The target is the bacterial ribosome maturation factor RimP: MNDKLKNIVEPHLAEDHILLDAVEDPRGSYLRIIIDSENSITLDETTSLTKNLKGSAEFETMYPNGYRLEVSTPGLDNSLKFPFQYKKNINRRLKVAFIDNEMEKEFVGRLLAANDEIVEVASAKRSIKLTYEQITDAKVMVSFK

The starting antibody Fv, with heavy chain (HC) and light chain (LC) each numbered sequentially: VH: EVQLVQSGPELKKPGASVKVSCKASGYSFTILNINWVRQAPGQGLEWMGWINNGYDETTYADDFKGRFVFSLDTSVSTAYLQISSLKAEDTAVYYCERIDGFYNWGQGTLVTVSS VL: DIQVTQSPSSLSASVGDRVTITCITSTDDDNVPNWYQQKPGKVPKLLISGVDNLQPGVPSRFSGSGSGTDFTLTISSLQPEDVATYYCLQMYGKPNTFGQGTKVEIK

The predicted pose of the binder on its target:
């Protein structure tokens, strides 16, 4: 995450929105802001944030030569970070990296359950329960159905 | 602990509609993941479908596409099952099940369709 | 369209017997079963999630196993309070499917 861009964007977020990523393409000031929420995020809300950022003095000062700005919600390639994001993705296939006895391991399976402390992920052979502290990365996998 | 409290029993005539509610109570819930399950008298469990508000997803089993509509009202943490054009074979207990981590079941709602 | 066949449809066994219930799906498509117990007049109760994960408060005589298309619920020593109908729920992407149930009785 680009810290300068983060510092400009965070003051413009709604109270229930969080900033997941803020990326600047080094070639041309192409800016990608990814937000999420415990609530549904509407197109109007992403559009409003885009307009507010484009209208801000901080953005004009940081990018005086122009920029292209995209504001979106997480795609399939975004890691899950917070419990509510797992709860949104119950019944989807995940690829989960985690630490077990100081070794990094990986499990691919269906997210069966998630609460504020643990997740349950299962394959056709077995299930695992993981605390969020054990998880180093988790991504939704593409469904073929 | 999460509790799922369903609306009371319904007696309806063929052709009418019914709306069953399933209220989640306890800790604050902004994300709901609800299965609906049917059990006709003396019969087994039938998975009807699933709804969540994380991505506004709804899935119906093949036998429940059409007259059966799931909805959520997250402001009151309540899931709804609406059945239109009721038939005698819709007579059953309808269960909601929350799958977010504790697999809690509602107490069931008996819907009786009789002329 | 997934078919889920549960075997047997019913069984009668003595207290202390080992009971085995199978759940077979028509396709090997990332199947993940849950197992439920339903006593007469009661709501269903989850016993085992995710093939083999025993739920809190469920006696250790219950276990789940299997892979692919063939899954098993085992009661290692049948007790009088285990008289119920047992269901597997096969969970795929979408949709999920219940087996038809297995009624367990004491001889």
């Amino acid at each position: 995450m680009n810290d300068k861009l983060k510092n400009i964007v965070e003051p413009h977020l709604a109270e229930d929105h969080i900033l997941l990523d803020a990326v600047e393409d080094p070639r041309g000031s192409y800016l990608r802001i990814i937000i999420d929420s415990e609530n549904s995020i509407t197109l109007d809300e992403t559009t409003s944030l885009t307009k507010n950022l484009k209208g801000s003095a901080e953005f004009e000062t940081m990018y005086p030569n122009g920029y292209r700005l995209e504001v979106s919600t997480p795609g399939l390639d975004n890691s899950l970070k917070f419990p509510f994001q797992y709860k949104k993705n119950i019944n989807r296939r995940l690829k989960v990296a985690f630490i077990d006895n100081e070794m990094e391991k990986e499990f691919v399976g269906r997210l069966l359950a998630a609460n504020d402390e643990i997740v349950e992920v299962a394959s056709a052979k077995r299930s695992i329960k993981l605390t969020y502290e054990q998880i180093t990365d988790a991504k939704v996998m593409v469904s073929f159905k | 602990e999460v509790q799922l409290v369903q609306s009371g029993p319904e007696l309806k005539k063929p052709g009418a509609s019914v709306k069953v509610s399933c209220k989640a109570s306890g800790y604050s819930f902004t994300i709901l993941n609800i299965n609906w399950v049917r059990q006709a008298p003396g019969q087994g469990l039938e998975w009807m479908g699933w709804i969540n508000n994380g991505y506004d997803e709804t899935t119906y089993a093949d036998d429940f596409k059409g007259r059966f509509v799931f909805s959520l009202d997250t402001s009151v943490s309540t899931a709804y099952l609406q059945i239109s054009s009721l038939k005698a074979e819709d007579t059953a207990v309808y269960y909601c099940e929350r799958i977010d981590g504790f697999y809690n079941w509602g107490q069931g709602t008996l819907v009786t369709v009789s002329s | 369209d997934i078919q889920v066949t549960q075997s047997p449809s019913s069984l009668s066994a003595s207290v202390g017997d080992r009971v085995t219930i199978t759940c077979i799906t028509s396709t090997d498509d990332d199947n993940v079963p849950n197992w439920y117990q339903q006593k007469p007049g009661k709501v269903p109760k989850l016993l085992i999630s995710g093939v083999d994960n025993l739920q809190p408060g469920v006696p250790s005589r219950f276990s789940g196993s299997g892979s692919g298309t063939d899954f098993t619920l085992t009661i290692s020593s049948l007790q009088p309070e285990d008289v119920a109908t047992y269901y597997c729920l096969q969970m795929y992407g979408k949709p999920n499917t219940f087996g038809q149930g297995t009624k367990v009785e004491i001889k």

All structures and binding changes here are computed predictions, not experimental observations.

## Trial 1: HC 100 and LC 93

What happens to affinity when HC Asp100Asn and LC Gly93Ala enter the starting design, our first baseline? Predicted affinity falls sharply.

In the baseline, HC Asp100 in CDR-H3 rests against the target's Ile90, and LC Gly93 in CDR-L3 grazes its Arg110. The variant cannot be placed reliably, so contacts cannot tell us which replacement hurts.

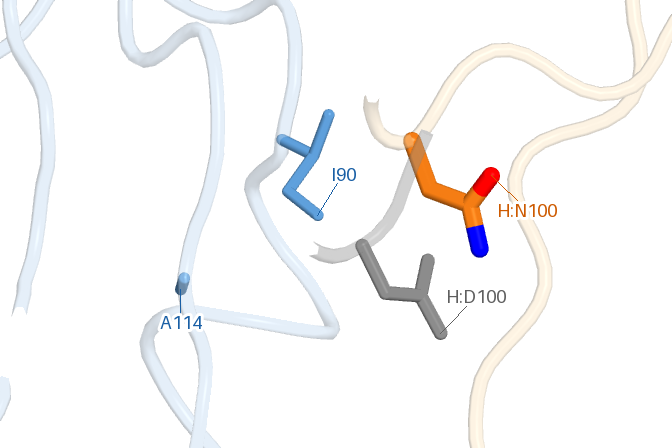
HC Asp100Asn near Ile90 and Ala114, with the old side chain gray, the new one orange and target residues blue. These views use one predicted model apiece and draw its polar contacts as dashes; only those that persist from model to model count as bonds in the text.

## Trial 2: HC 33 and LC 49

Are HC Asn33Val and LC Ser49Lys an upgrade? No, they are a predicted downgrade.

HC Asn33 hydrogen-bonds to the target's Lys87 backbone and touches Ile90, while framework LC Ser49 hydrogen-bonds to the target's Glu120. Valine's side chain cannot hydrogen-bond, and lysine may be too long, but the variant's uncertain position leaves both ideas unconfirmed.

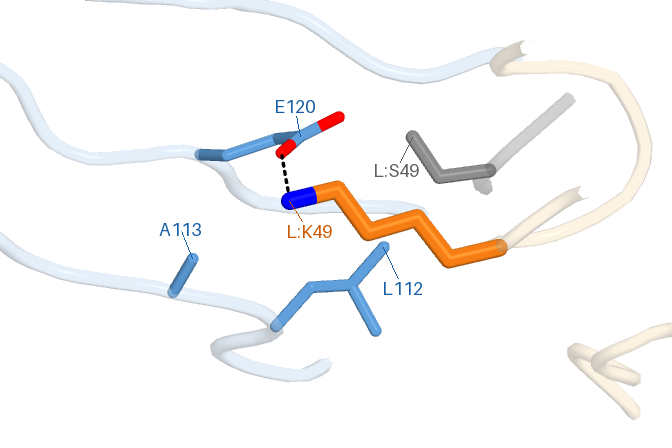
LC Ser49Lys beside the target's Leu112, Ala113 and Glu120.

## Trial 3: HC 55 and 99

True or false: HC Tyr55Arg with HC Ile99Val would boost affinity. True, modelled affinity goes up, and this becomes the baseline.

In CDR-H2, Tyr55 lies against the target's Lys88, Asn89 and Arg92, hydrogen-bonding to Asn89. Arginine keeps that packing and bonds instead to the Lys88 and Ile90 backbones. HC Val99 still touches the target's Ile90 and adds Ala113. These gains seem to outweigh placing a positive charge near Arg92 and losing its salt bridge to HC Glu57.

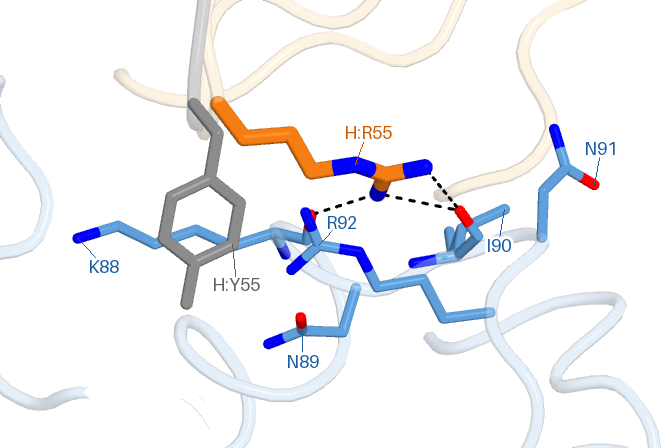
HC Tyr55Arg beside the target's stretch from Lys88 to Arg92.

## Trial 4: LC 91 and 92

What is your verdict on LC Met91Phe with LC Tyr92Phe: a help, a hindrance or neither? A hindrance to predicted binding.

Either residue at LC 91 packs against the target's Leu112, and either at LC 92 only brushes Arg110. These unchanged contacts do not explain the loss.

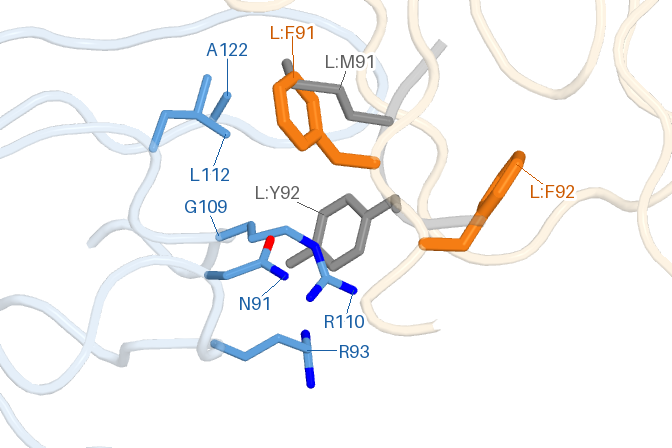
LC Met91Phe and Tyr92Phe near the target's Asn91, Arg110 and Leu112.

## Trial 5: LC 92 and 93

How does affinity respond to LC Tyr92Phe with LC Gly93Asp? Computed affinity rises, and both replacements join the baseline.

LC Gly93 has no stable contact, whereas aspartate forms salt bridges with the target's Arg93, Arg110 and Lys145. LC Phe92 trades a faint touch on Arg110 for a backbone hydrogen bond to the target's Asn91. A negative charge in this basic cluster is a plausible source of the gain, though it is not tested alone.

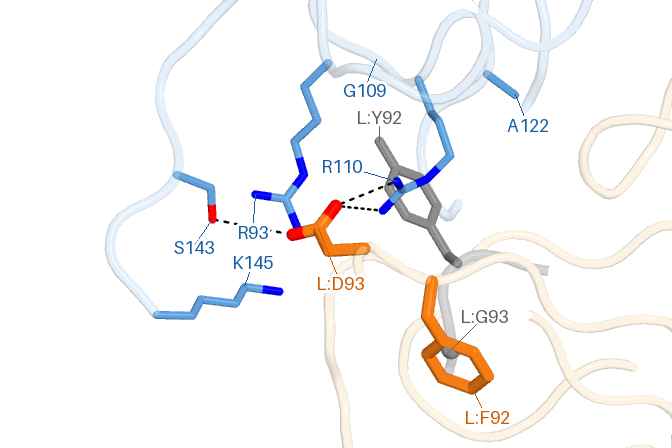
LC Tyr92Phe and Gly93Asp with the target's Arg93, Arg110 and Lys145.

## Trial 6: HC 102 and LC 96

Do HC Phe102Thr and LC Asn96Tyr improve on the baseline? No, predicted binding is a step down.

HC Phe102 in CDR-H3 covers the target's Ala113, Ala114, Asn115 and Ile118, while the smaller threonine scarcely reaches Asn115. LC Tyr96 turns a glancing contact with the target's Asn91 into a hydrogen bond, which apparently cannot repay the lost packing.

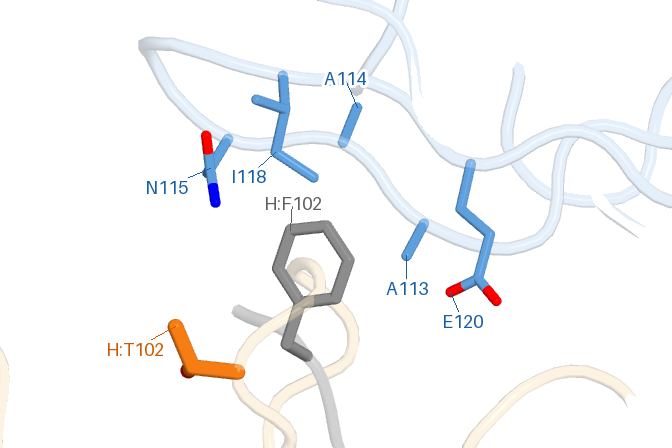
HC Phe102Thr beside the target's Ala113, Ala114, Asn115 and Ile118.

## Trial 7: HC 32 and LC 96

True or false: HC Leu32Arg with LC Asn96Tyr would strengthen binding. False; expected affinity drops steeply.

In the baseline, HC Leu32 in CDR-H1 makes no lasting contact, and LC Asn96 just reaches the target's Asn91. No dependable bound arrangement emerges for the variant, leaving the cause open.

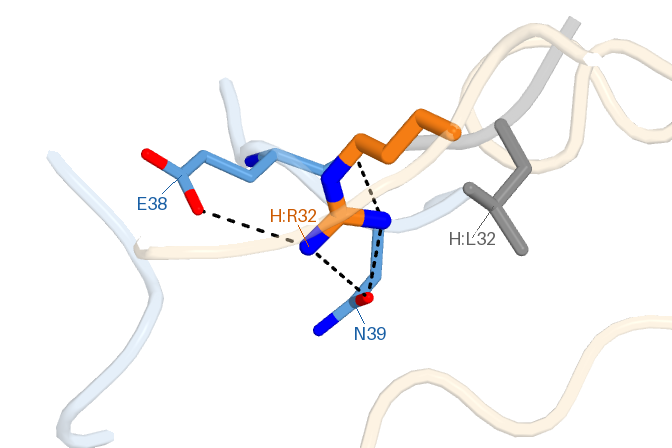
HC Leu32Arg near the target's Glu38 and Asn39.

## Trial 8: HC 32 and LC 95

Would HC Leu32Arg with LC Pro95Gly help, hinder or do neither? The pair helps predicted binding and is carried forward.

Where leucine contributes no steady contact, HC Arg32 forms a salt bridge with the target's Glu38 and hydrogen-bonds to its backbone and to Asn39. A long, positive side chain suits this acidic loop. LC Gly95 skims the target's Asn91, unlike proline, and may loosen CDR-L3. Since Arg32 also appears in trial 7, its LC partner evidently matters.

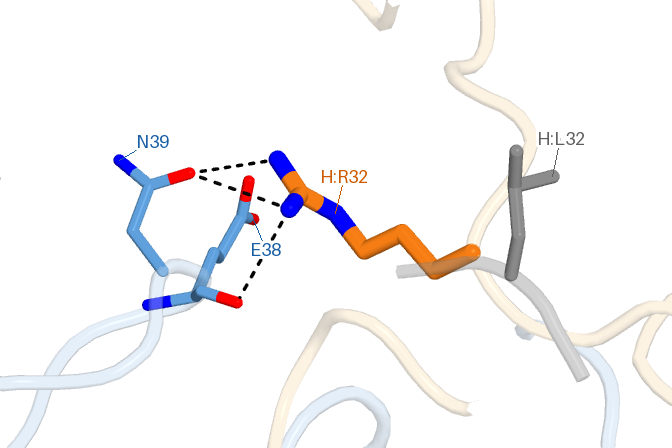
HC Leu32Arg with the target's Glu38 and Asn39.

## Trial 9: HC 102 and LC 52

What do HC Phe102Asp and LC Asp52His do to affinity? Modelled affinity falls a long way.

HC Phe102 now spans the target's Ala113 to Asn115 and Ile118 to Glu120. Aspartate holds none of this, and its charge probably suits neither the nonpolar residues nor Glu120. In CDR-L2, His52 keeps Asp52's packing on the target's Arg126 but loses the hydrogen bonds to Ser127.

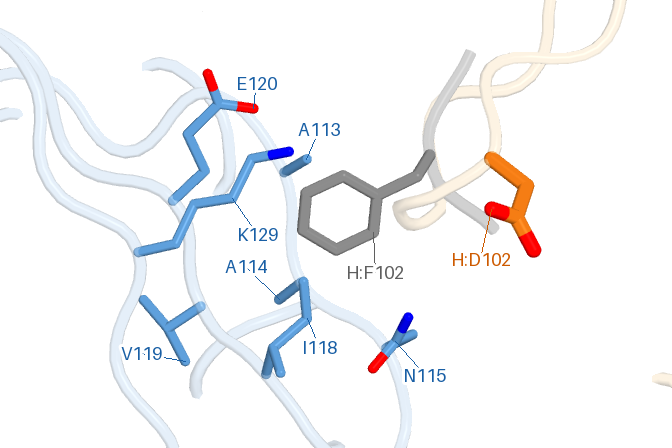
HC Phe102Asp near the target's Ala113, Asn115, Ile118 and Glu120.

## Trial 10: LC 50 and 92

Is LC Gly50Lys with LC Phe92Tyr an upgrade? No, it is a large predicted downgrade.

Both baseline residues hydrogen-bond through their backbones, LC Gly50 to the target's Ser127 and LC Phe92 to its Asn91. Such a close approach may leave no room for lysine at LC 50, although the variant's placement is too uncertain to show a clash.

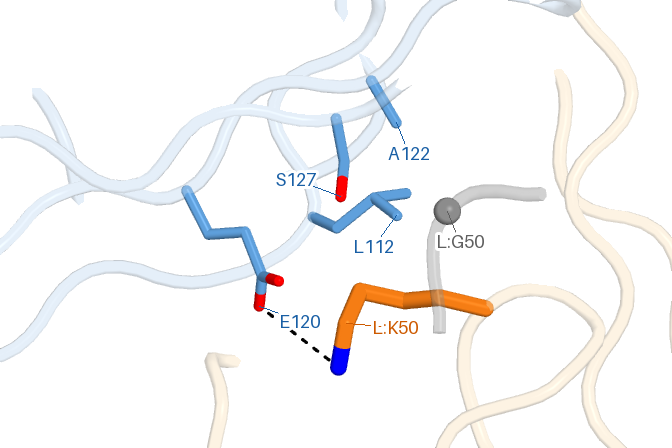
LC Gly50Lys near the target's Leu112, Glu120, Ala122 and Ser127.

## Trial 11: HC 102 and LC 34

True or false: HC Phe102Tyr with LC Asn34Arg would raise affinity. False; computed affinity goes down.

Tyrosine adds only a hydroxyl, yet of HC Phe102's broad patch on the target it retains just Asn115. In CDR-L1, Arg34 hydrogen-bonds to the backbone of the target's Leu112, which Asn34 hardly touches. Either replacement could be shifting the ring, so an aromatic residue does not guarantee the fit.

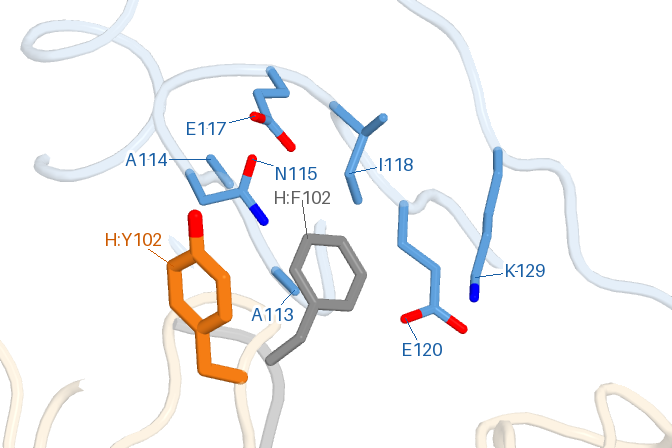
HC Phe102Tyr beside the target's Ala113, Asn115, Ile118 and Glu120.

## Trial 12: HC 54 and 102

Are HC Gly54Asp and HC Phe102Ser a help, a hindrance or neither? A severe hindrance, by prediction.

Serine keeps no stable hold on the patch that HC Phe102 covers. HC Gly54 lightly touches the target's Glu38 to Ser40 and Lys88, while aspartate packs on Lys88 alone. HC Arg32 also loses its salt bridge to Glu38 and its bond to Asn39, so both heavy-chain sites probably suffer.

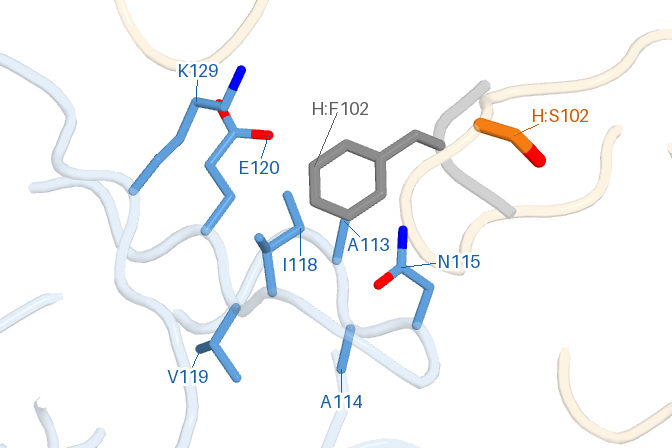
HC Phe102Ser near the target's Ala113, Asn115, Ile118 and Glu120.

## Trial 13: LC 50 and 92

Where does affinity go with LC Gly50Gln and LC Phe92Ile? Predicted affinity plunges.

LC Gly50 and Phe92 supply backbone bonds to the target's Ser127 and Asn91, and again their replacement yields no trustworthy complex. Glutamine is neutral, so bulk at LC 50 would explain both this and trial 10 better than charge, but LC 92 changes each time too.

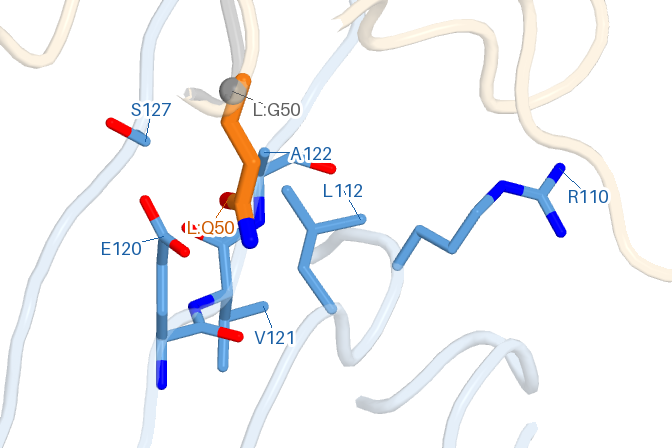
LC Gly50Gln, laid onto the baseline's pose, near the target's Leu112, Glu120 and Ser127.

## Trial 14: LC 32 and 96

Do LC Val32Thr and LC Asn96Tyr beat the baseline? No, modelled binding weakens.

LC Val32 in CDR-L1 packs on the target's Leu112 and Ala122. The more polar threonine exchanges Leu112 for Ser123, plausibly giving up a useful hydrophobic contact. LC Tyr96 only grazes the target's Ile90 and Asn91, adding little over asparagine.

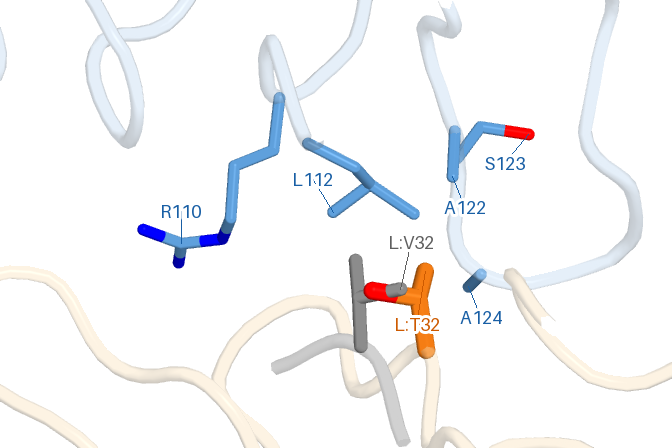
LC Val32Thr beside the target's Leu112, Ala122 and Ser123.

## What RimP asks of a binder

The best design comes from trial 8: VH: EVQLVQSGPELKKPGASVKVSCKASGYSFTIRNINWVRQAPGQGLEWMGWINNGRDETTYADDFKGRFVFSLDTSVSTAYLQISSLKAEDTAVYYCERVDGFYNWGQGTLVTVSS VL: DIQVTQSPSSLSASVGDRVTITCITSTDDDNVPNWYQQKPGKVPKLLISGVDNLQPGVPSRFSGSGSGTDFTLTISSLQPEDVATYYCLQMFDKGNTFGQGTKVEIK

It carries HC Leu32Arg, Tyr55Arg and Ile99Val with LC Tyr92Phe, Gly93Asp and Pro95Gly. Its predicted binding is far better than the start's, though confidence in the interface is only moderate.

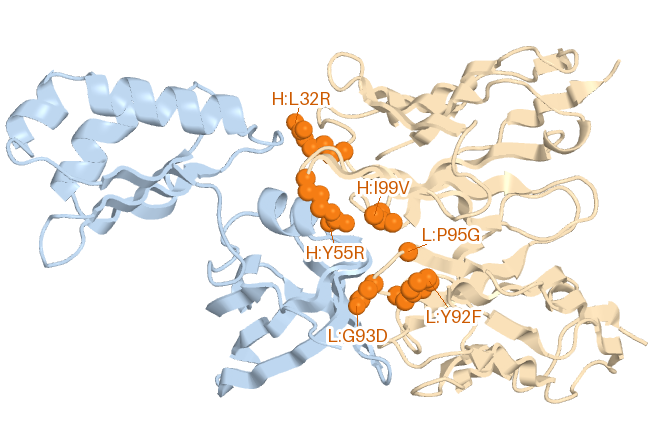
The final complex, with the target pale blue, the binder pale orange and changed side chains as orange spheres.

The predictions favor opposite charges at two sites: arginine at HC 32 for the target's Glu38, and aspartates at LC 30 and 93 for its Arg93 and Arg110. They also favor hydrogen-bond donors at HC 33, 52 and 55 for the target's backbone at Lys87, Lys88 and Ile90. Its Glu120 takes hydrogen bonds from HC Tyr103, LC Ser49 and LC Asn53, and its Ser127 from LC Gly50 and Asp52.

For nonpolar packing, they favor phenylalanine at HC 102 over the target's Ala113 and Ile118, HC Val99 against Ile90, and LC Val32 and Met91 against Leu112.

They disfavor smaller or more polar residues at HC 102, bulk at LC 50 and tyrosine at LC 96. Replacements always come in pairs here, so each of these preferences remains an inference.